Antibody Fv variants against a flavodoxin-like fold protein

The target is a flavodoxin-like fold domain-containing protein from Pseudomonadota: MTKTLVIVAHPDLENSRINAAWIDALSGLPGVTVHDLYEKYPSRVFDVEFEQGLVDEHDRIVLQFPFQWYSCPPLLKQWLDEVFTSGWAYGPNGHALEGRTLAIAVSTWSREADYQRDSRYGRSIEDLTSPFEVTALRVGMRYQPGFFLHSSGDYSDSELSENARQYQQFILEPY

The starting Fv, with VH and VL each numbered sequentially: VH: QVQLQESGPGLVKPSETLSLTCTVSGFSISDDHWHWVRQAPGKGLEWLGVIYFDGTTYYNTPFTSRLTISVDTSKNQFSLKLSSVTAADTAVYYCARFSVRGPDHWGQGTLVTVSS VL: EIVLTQSPDFQSVTPKEKVTITCRASQSVSIDLHWYQQKPDQSPKLLIKHADTLLSGIPSRFSGSGSGTDFTLTINSLEAEDAATYYCQQTWDAPITFGQGTKLEIK

Folding the sequences together gives this model.
């Protein structure tokens, strides 16, 4: 069974309709570990050895977050900076991530149409999330196409339920 | 607000089929995964299986040939059928929703006795 | 199948004592180990998720620790209402399994 680690980074999850629904879709699934960074680390100080050990136990790492200023929330960036160390993730003897899969699951307030090279932002969502792809390449991970939900304020309950089912399929399907 | 309630016959004859229904209120059954767990008198908890929102099921190994879990979305219910029962199947049966973010939700349990 | 073995099976305890219950998994379950309390004639109640995360509304005298194969539930100052059976549960791999239970009784 593929072991998937979902790293959740949302600074205000209680008020997040999308990100909360995505986590709820993963409830009780064997082989899927949900790790909520803001919940686990209220002090914002990581136990790096624990985090590296957690990553080591999983075949696939999924970073789940709301898009904030065309990037991830600061605690997720801090997690990458502090956990992906030389001698573990890259550099001499840094092979811990080789062959594992990295993916992102991102919610955006703006519409999908706004993320085009010829539209509002002048960049696709793939362009704006390319630092995660480069991170995966640098550390020897396979990079899976991301799961995106745009226009996060505009969904009915039934539309959100259908999206959450698609999210579950995204998490459970091997890449 | 999420509540689960088991219902069904409390007495089943050996070799017959045990059939239970769990009614879910305060939550749409199509948005989550639903589990059955049982507990023989004086014994521990035994997981029976799960039905995922897409209708896919996973059954605990001893039950793969006898167990069927199904969903009725129009009634917001999911069901358990266990065929060819013996006295060893006498237990309190719980339906449950496991949660990642908050408390689990369990039914109150229903005792099913297998006796001639 | 992952077997969870709890220790002890039974303990008679005095109020205000510190109680420690262990759960050992037959193989690593990462942090996907959860603790339940069950009182007579009641449904199980989740106390701790992911080895060490205490649920809201659960008294702070309860704590959990461990990862991988060795896990501990601690009650720092036992109260009479804590007399119950305690189960560990793993969700790392299917089938989901429970420990055999640890029964705590008041002396």
């Amino acid at each position: 069974m593929t072991k998937t680690l979902v790293i959740v980074a949302h600074p205000d999850l209680e008020n997040s309709r999308i990100n909360a629904a995505w986590i709820d879709a993963l409830s009780g699934l064997p082989g899927v570990t949900v790790h909520d960074l803001y919940e686990k680390y209220p002090s914002r100080v990581f136990d790096v050895e624990f985090e590296q050990g957690l990553v080591d136990e999983h075949d696939r790492i999924v970073l789940q977050f709301p898009f904030q200023w065309y990037s991830c929330p600061p605690l997720l960036k801090q997690w990458l900076d502090e956990v992906f160390t030389s001698g573990w993730a890259y550099g001499p003897n840094g092979h811990a991530l080789e062959g594992r899969t990295l993916a992102i699951a991102v919610s955006t307030w703006s519409r999908e149409a706004d993320y085009q090279r010829d539209s509002r932002y002048g960049r696709s969502i793939e362009d704006l999330t390319s630092p995660f792809e480069v991170t995966a390449l640098r550390v020897g991970m396979r990079y899976q196409p991301g799961f995106f939900l745009h226009s996060s304020g505009d969904y009915s309950d039934s539309e959100l339920s259908e999206n959450a089912r698609q999210y579950q399929q995204f998490i459970l399907e091997p890449y | 607000q999420v509540q689960l309630q088991e219902s069904g016959p409390g007495l089943v004859k050996p070799s017959e089929t045990l059939s239970l229904t769990c009614t879910v209120s305060g939550f749409s059954i199509s948005d989550d995964h639903w589990h059955w767990v049982r507990q023989a008198p004086g014994k521990g908890l035994e997981w029976l299986g799960v039905i995922y929102f897409d209708g896919t099921t996973y059954y605990n190994t001893p039950f793969t040939s006898r167990l069927t879990i199904s969903v009725d979305t129009s009634k917001n219910q999911f069901s358990l059928k266990l065929s060819s029962v013996t006295a060893a199947d006498t237990a309190v049966y719980y339906c449950a929703r496991f949660s990642v973010r908050g408390p689990d939700h369990w039914g109150q349990g229903t005792l099913v006795t297998v006796s001639s | 199948e992952i077997v969870l073995t709890q220790s002890p099976d039974f303990q008679s305890v005095t109020p205000k004592e510190k109680v420690t219950i262990t759960c050992r998994a037959s193989q690593s379950v990462s942090i996907d180990l959860h603790w339940y309390q069950q009182k007579p004639d009641q449904s199980p109640k989740l106390l701790i998720k992911h080895a060490d995360t205490l649920l809201s509304g659960i008294p702070s005298r309860f704590s959990g620790s461990g990862s991988g194969t060795d896990f501990t539930l601690t009650i720092n100052s036992l109260e009479a209402e804590d007399a119950a059976t305690y189960y560990c549960q793993q969700t790392w791999d299917a089938p989901i399994t429970f420990g055999q239970g640890t029964k705590l009784e008041i002396k």

All structures and outcomes here are computed predictions rather than measurements, so real binding may differ.

Trial 1, VH S99D, is predicted to bind worse than the start. The serine in CDR-H3 only grazes target S27, whereas the aspartate sits close to target D24. Repulsion between the two negative charges is the likely cost, and the start remains the best design so far.

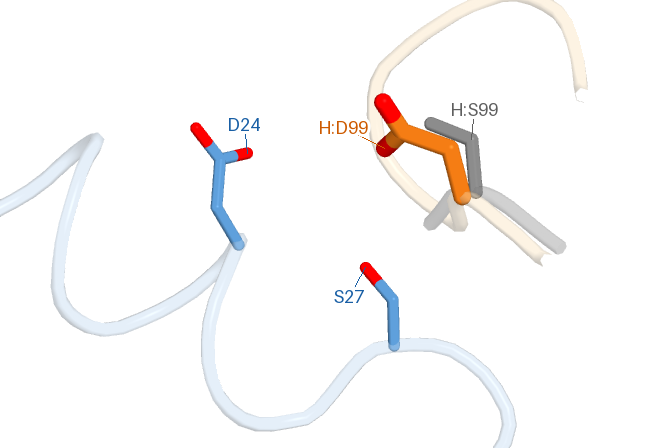
VH S99D beside target D24 and S27, with the old side chain gray, the new one orange and target residues blue. Throughout, dashed lines are the polar contacts of just the one model drawn; the text counts only contacts that most of the models share.

Trial 2 combines VH F53E with VL I31L, and predicted affinity is far lower. VH F53 in CDR-H2 originally rests against target R165 and Q168, and VL I31 in CDR-L1 against target T33, F50 and L54. The variant cannot be placed reliably on the target, so there are no new contacts to show which change is responsible. Neither is kept.

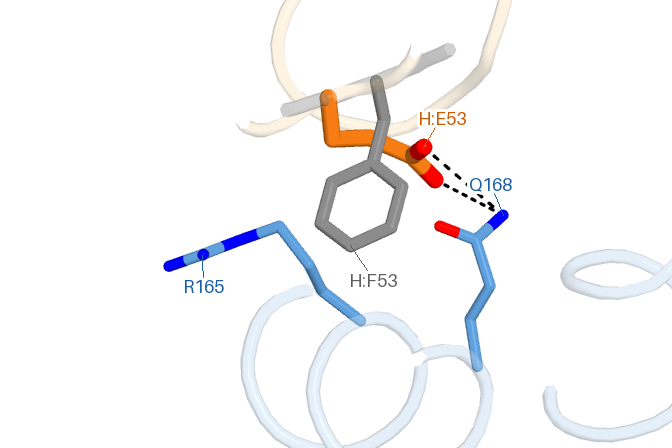
VH F53E with target R165 and Q168.

Trial 3, VL D32S/D93Q, is expected to hurt badly. The serine in CDR-L1 still hydrogen-bonds to target T33 but no longer packs against it, while the glutamine in CDR-L3 gives up the salt bridge to target K3. Either loss could matter, and both aspartates stay.

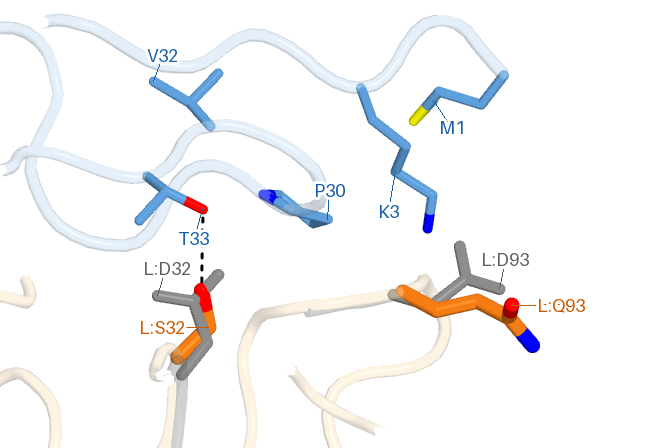
VL D32S/D93Q with target K3, P30, V32 and T33.

Trial 4, VL S28K/D93E, leaves predicted affinity about the same and is not adopted. The lysine in CDR-L1 loses the serine's hydrogen bond to target E57, while the glutamate preserves the salt bridge to target K3. Together with trial 3, this suggests that charge matters more than length at VL 93.

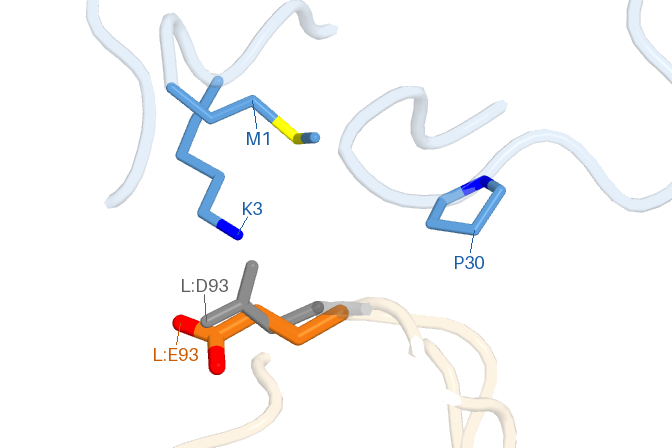
VL D93E near target M1, K3 and P30.

Trial 5, VH Y52L, is predicted to bind better. Both side chains at this CDR-H2 position lie against target L29, so the contacts alone do not explain the gain. A smaller aliphatic group may fit that leucine more comfortably than an aromatic ring does. This becomes the best design so far.

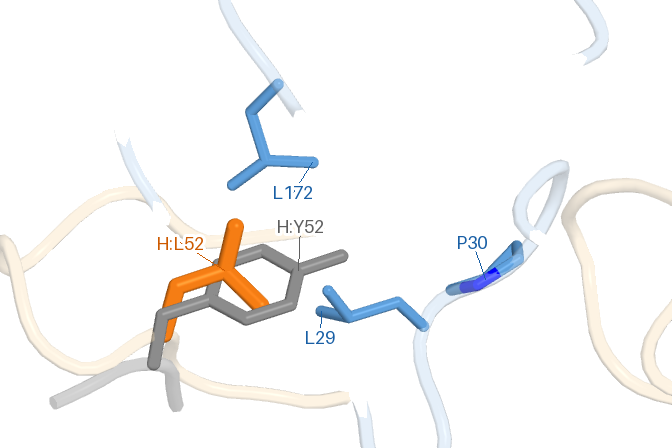
VH Y52L with target L29, P30 and L172.

Trial 6, VH Y58L, makes no appreciable difference to predicted binding. The tyrosine, also in CDR-H2, has no consistent partner in this comparison, and the leucine reaches target P30. That contact apparently adds little, so the tyrosine stays.

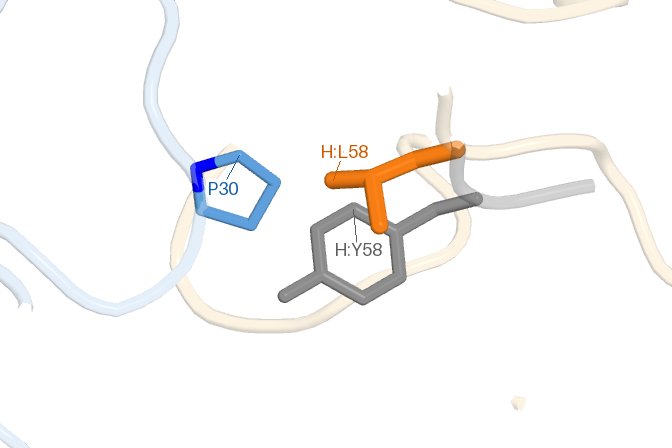
VH Y58L beside target P30.

Trial 7 pairs VH F53L with VL T53I and is predicted to boost binding. The VH leucine keeps the packing against target R165 and Q168 and trades Q169 for A25. In CDR-L2, the isoleucine covers target K40 as well as E39, plausibly through the hydrocarbon parts of those charged side chains.

Nearby, target Q168 gains packing from VH L52 and hydrogen-bonds to VH D54 instead of VH H33, while VL T91 loses a backbone bond to target G31. The credit cannot be divided, and both changes carry forward.

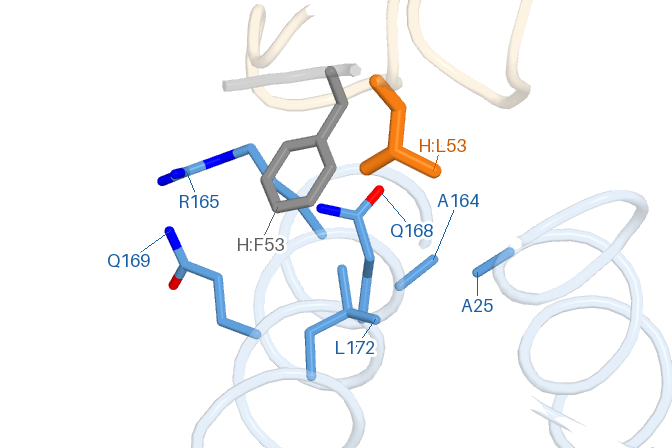
VH F53L among target A25, R165, Q168 and Q169.

Trial 8, VH R101H with VL I31M, is predicted to bind far worse and is dropped. The arginine in CDR-H3 lies along target L13, A20 and I23 and forms a salt bridge with D24. Histidine reaches only target I23 and D24, with a hydrogen bond replacing the salt bridge. The methionine keeps the isoleucine's partners and adds target H35. Losing the arginine's reach and charge looks the likelier cause, although neither change is tested alone.

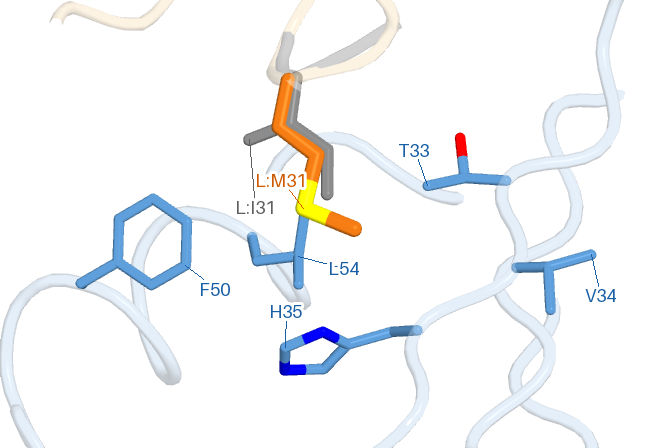
VL I31M with target T33, H35, F50 and L54.

Trial 9, VL D32T/W92Q, is predicted to diminish binding sharply. Threonine loses the aspartate's hydrogen bond and packing at target T33. In CDR-L3, glutamine keeps a backbone bond to target G31 and adds a hydrogen bond to T33, but gives up the tryptophan's packing against target K3, E57 and H58 and its backbone bond to K3. Some VH packing on target Q168 and V34 also disappears. New hydrogen bonds seem a poor substitute for so much contact surface, and the pair is discarded.

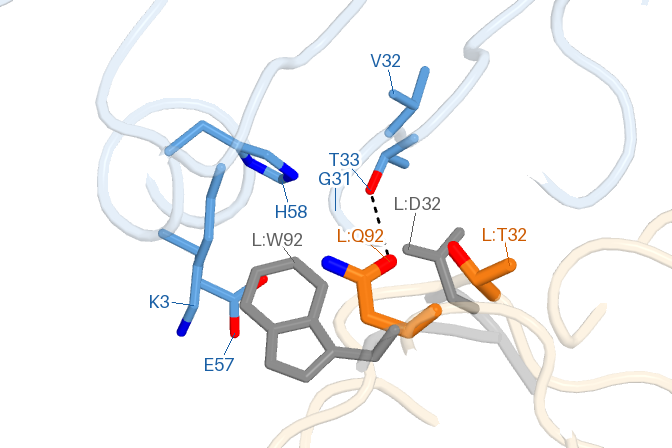
VL D32T/W92Q with target K3, G31, T33, E57 and H58.

Trial 10, VH D32F with VL D32N, is expected to be roughly neutral. The phenylalanine in CDR-H1 packs against target D24, which the aspartate only brushes, and the VL asparagine preserves both the hydrogen bond and the packing at target T33. Elsewhere, VH D54 gains contacts while CDR-H3 loses some. Given the serine and threonine variants, VL 32 may depend more on shape than on charge, though each came with a second change. Neither change is retained.

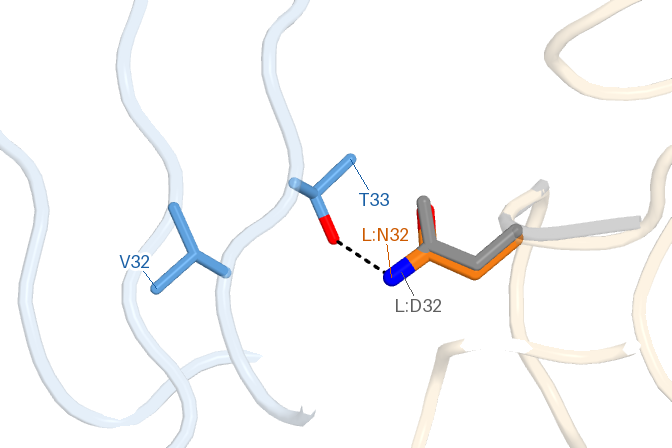
VL D32N beside target V32 and T33.

In trial 11, VL A94G, predicted affinity is essentially unchanged. Removing the methyl group in CDR-L3 leaves only a faint contact with target P30, and VH H33 stops packing against target Q168. These contacts appear to contribute little, but with nothing gained the alanine stays.

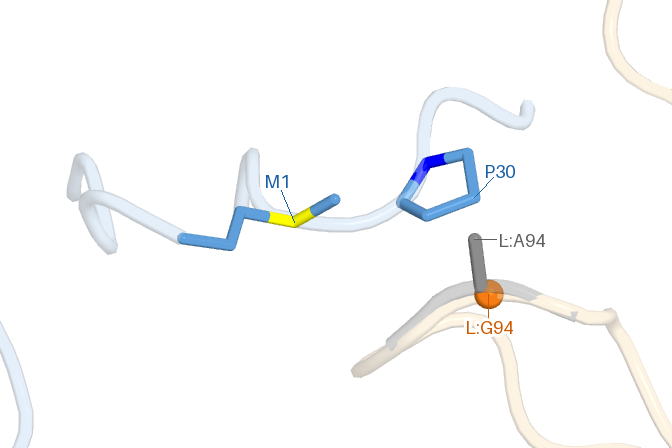
VL A94G near target M1 and P30.

Trial 12, VH H33N with VL S30A, is expected to help. Like the histidine, the asparagine in CDR-H1 hydrogen-bonds to the backbone of target A25 and touches L29. It gives up packing on target A25 and Q168 but adds hydrogen bonds to Q168 and the S27 backbone. The alanine in CDR-L1 loses the serine's bond to target E57.

Around them, VH H35 and VH L53 gain packing on target G28 and A164 respectively, VH D54 and VH R101 shed contacts, and VH D32 comes near the like-charged target D24. A compact amide satisfying exposed backbone groups is a plausible source of the gain, though the pairing leaves that unproven. Both changes join the best design so far.

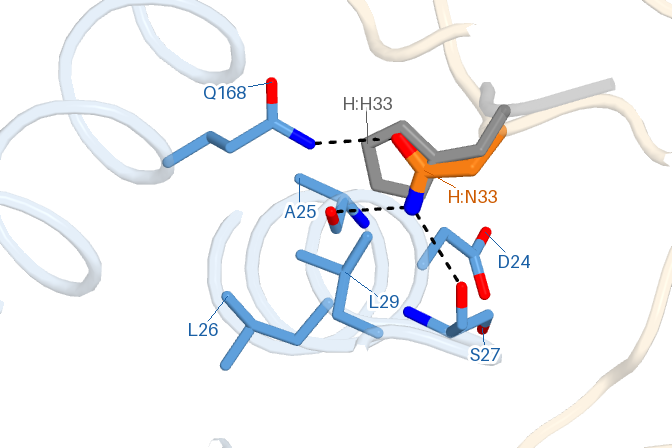
VH H33N with target A25, S27, L29 and Q168.

Trial 13, VH S99L, is predicted to bind about as well and is not kept. Where serine hardly meets the target, leucine settles against target G28. VH D32 and VH R101 gain contacts, but VH V100 loses its packing on target I23 and V34, so the effects may cancel. Compared with trial 1, this position seems to tolerate bulk better than negative charge.

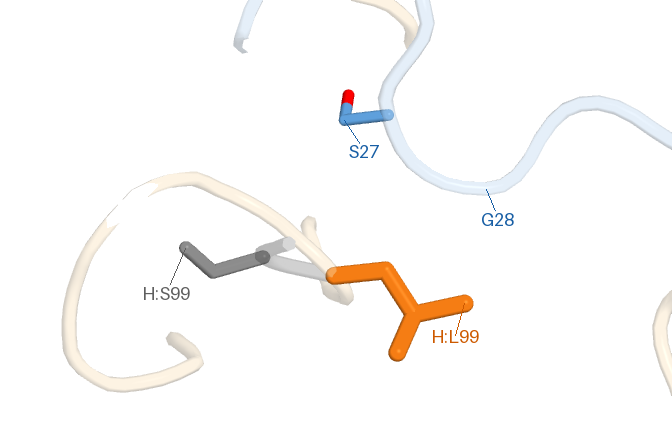
VH S99L beside target S27 and G28.

Trial 14, VH F27S/D31E, has little effect on predicted binding. In CDR-H1, the serine loses the phenylalanine's marginal contact with target D24, and the glutamate loses the aspartate's hydrogen bond to target S161. Neither contact seems essential, and the best design so far stands.

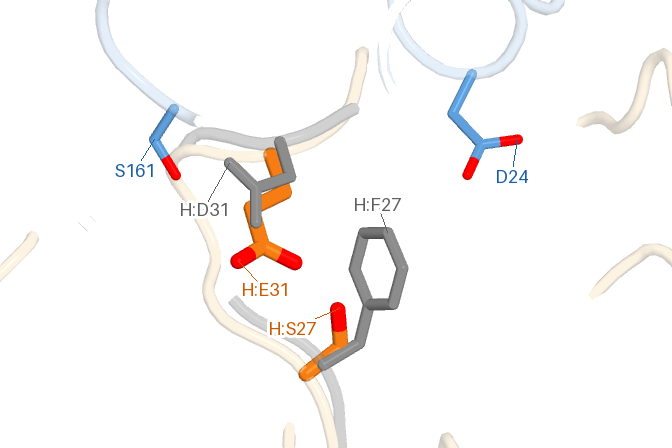
VH F27S/D31E with target D24 and S161.

With trial 15, VL D52S/W92F, predicted affinity holds level. The serine in CDR-L2 replaces a salt bridge to target K40 with a hydrogen bond. Phenylalanine loses target E57 but keeps the packing on K3 and H58 and the backbone bonds to K3 and G31. Set against the glutamine of trial 9, this suggests that a smaller aromatic ring can do most of the tryptophan's job. The pair is not carried forward.

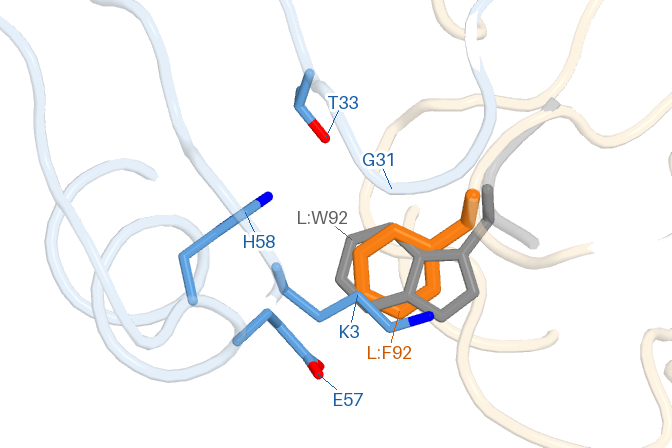
VL W92F with target K3, G31, E57 and H58.

Trial 16, VH F98M with VL A30K, is predicted to bind worse and is set aside. The methionine in CDR-H3 exchanges the ring's packing on target G28 for a backbone hydrogen bond. The lysine forms a salt bridge with target E57, but VL S28 loses its bond to that residue and VL I96 comes off target P30. The new charge pair may not repay the lost packing.

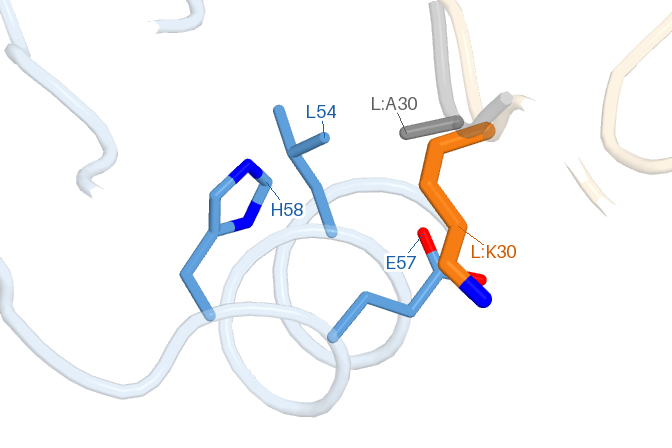
VL A30K near target L54, E57 and H58.

The best design overall comes from trial 12 and is predicted to bind far better than the start, with a confidently modelled interface. It carries VH H33N/Y52L/F53L and VL S30A/T53I: VH: QVQLQESGPGLVKPSETLSLTCTVSGFSISDDNWHWVRQAPGKGLEWLGVILLDGTTYYNTPFTSRLTISVDTSKNQFSLKLSSVTAADTAVYYCARFSVRGPDHWGQGTLVTVSS VL: EIVLTQSPDFQSVTPKEKVTITCRASQSVAIDLHWYQQKPDQSPKLLIKHADILLSGIPSRFSGSGSGTDFTLTINSLEAEDAATYYCQQTWDAPITFGQGTKLEIK

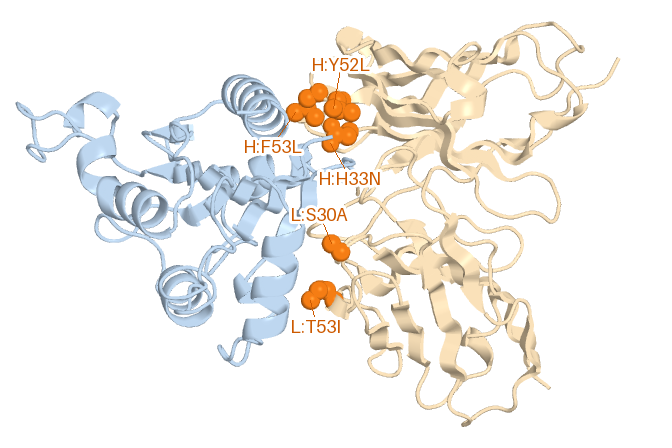
The final complex, with the target pale blue, the binder pale orange and side chains that differ from the start as orange spheres.

Against this target, the predictions favor leucines at VH 52 and VH 53, facing target L29 and the helix bearing R165 and Q168, and a small amide at VH 33 that bonds to the target backbone at A25 and S27. In CDR-H3, they favor a ring at VH 98 over target G28 and a long, positive side chain at VH 101 for target D24.

On VL, they favor isoleucine at 31 against target F50 and L54 and at 53 against target E39 and K40. They also favor aspartate or asparagine at VL 32 for target T33, an aromatic ring at VL 92 against target K3 and H58, and an acid at VL 93 for target K3. Most of these preferences are inferred from paired changes.

The predictions argue against an acid at VH 99, and possibly at VH 53, and against giving up the arginine at VH 101 or the ring at VL 92 for a hydrogen bond.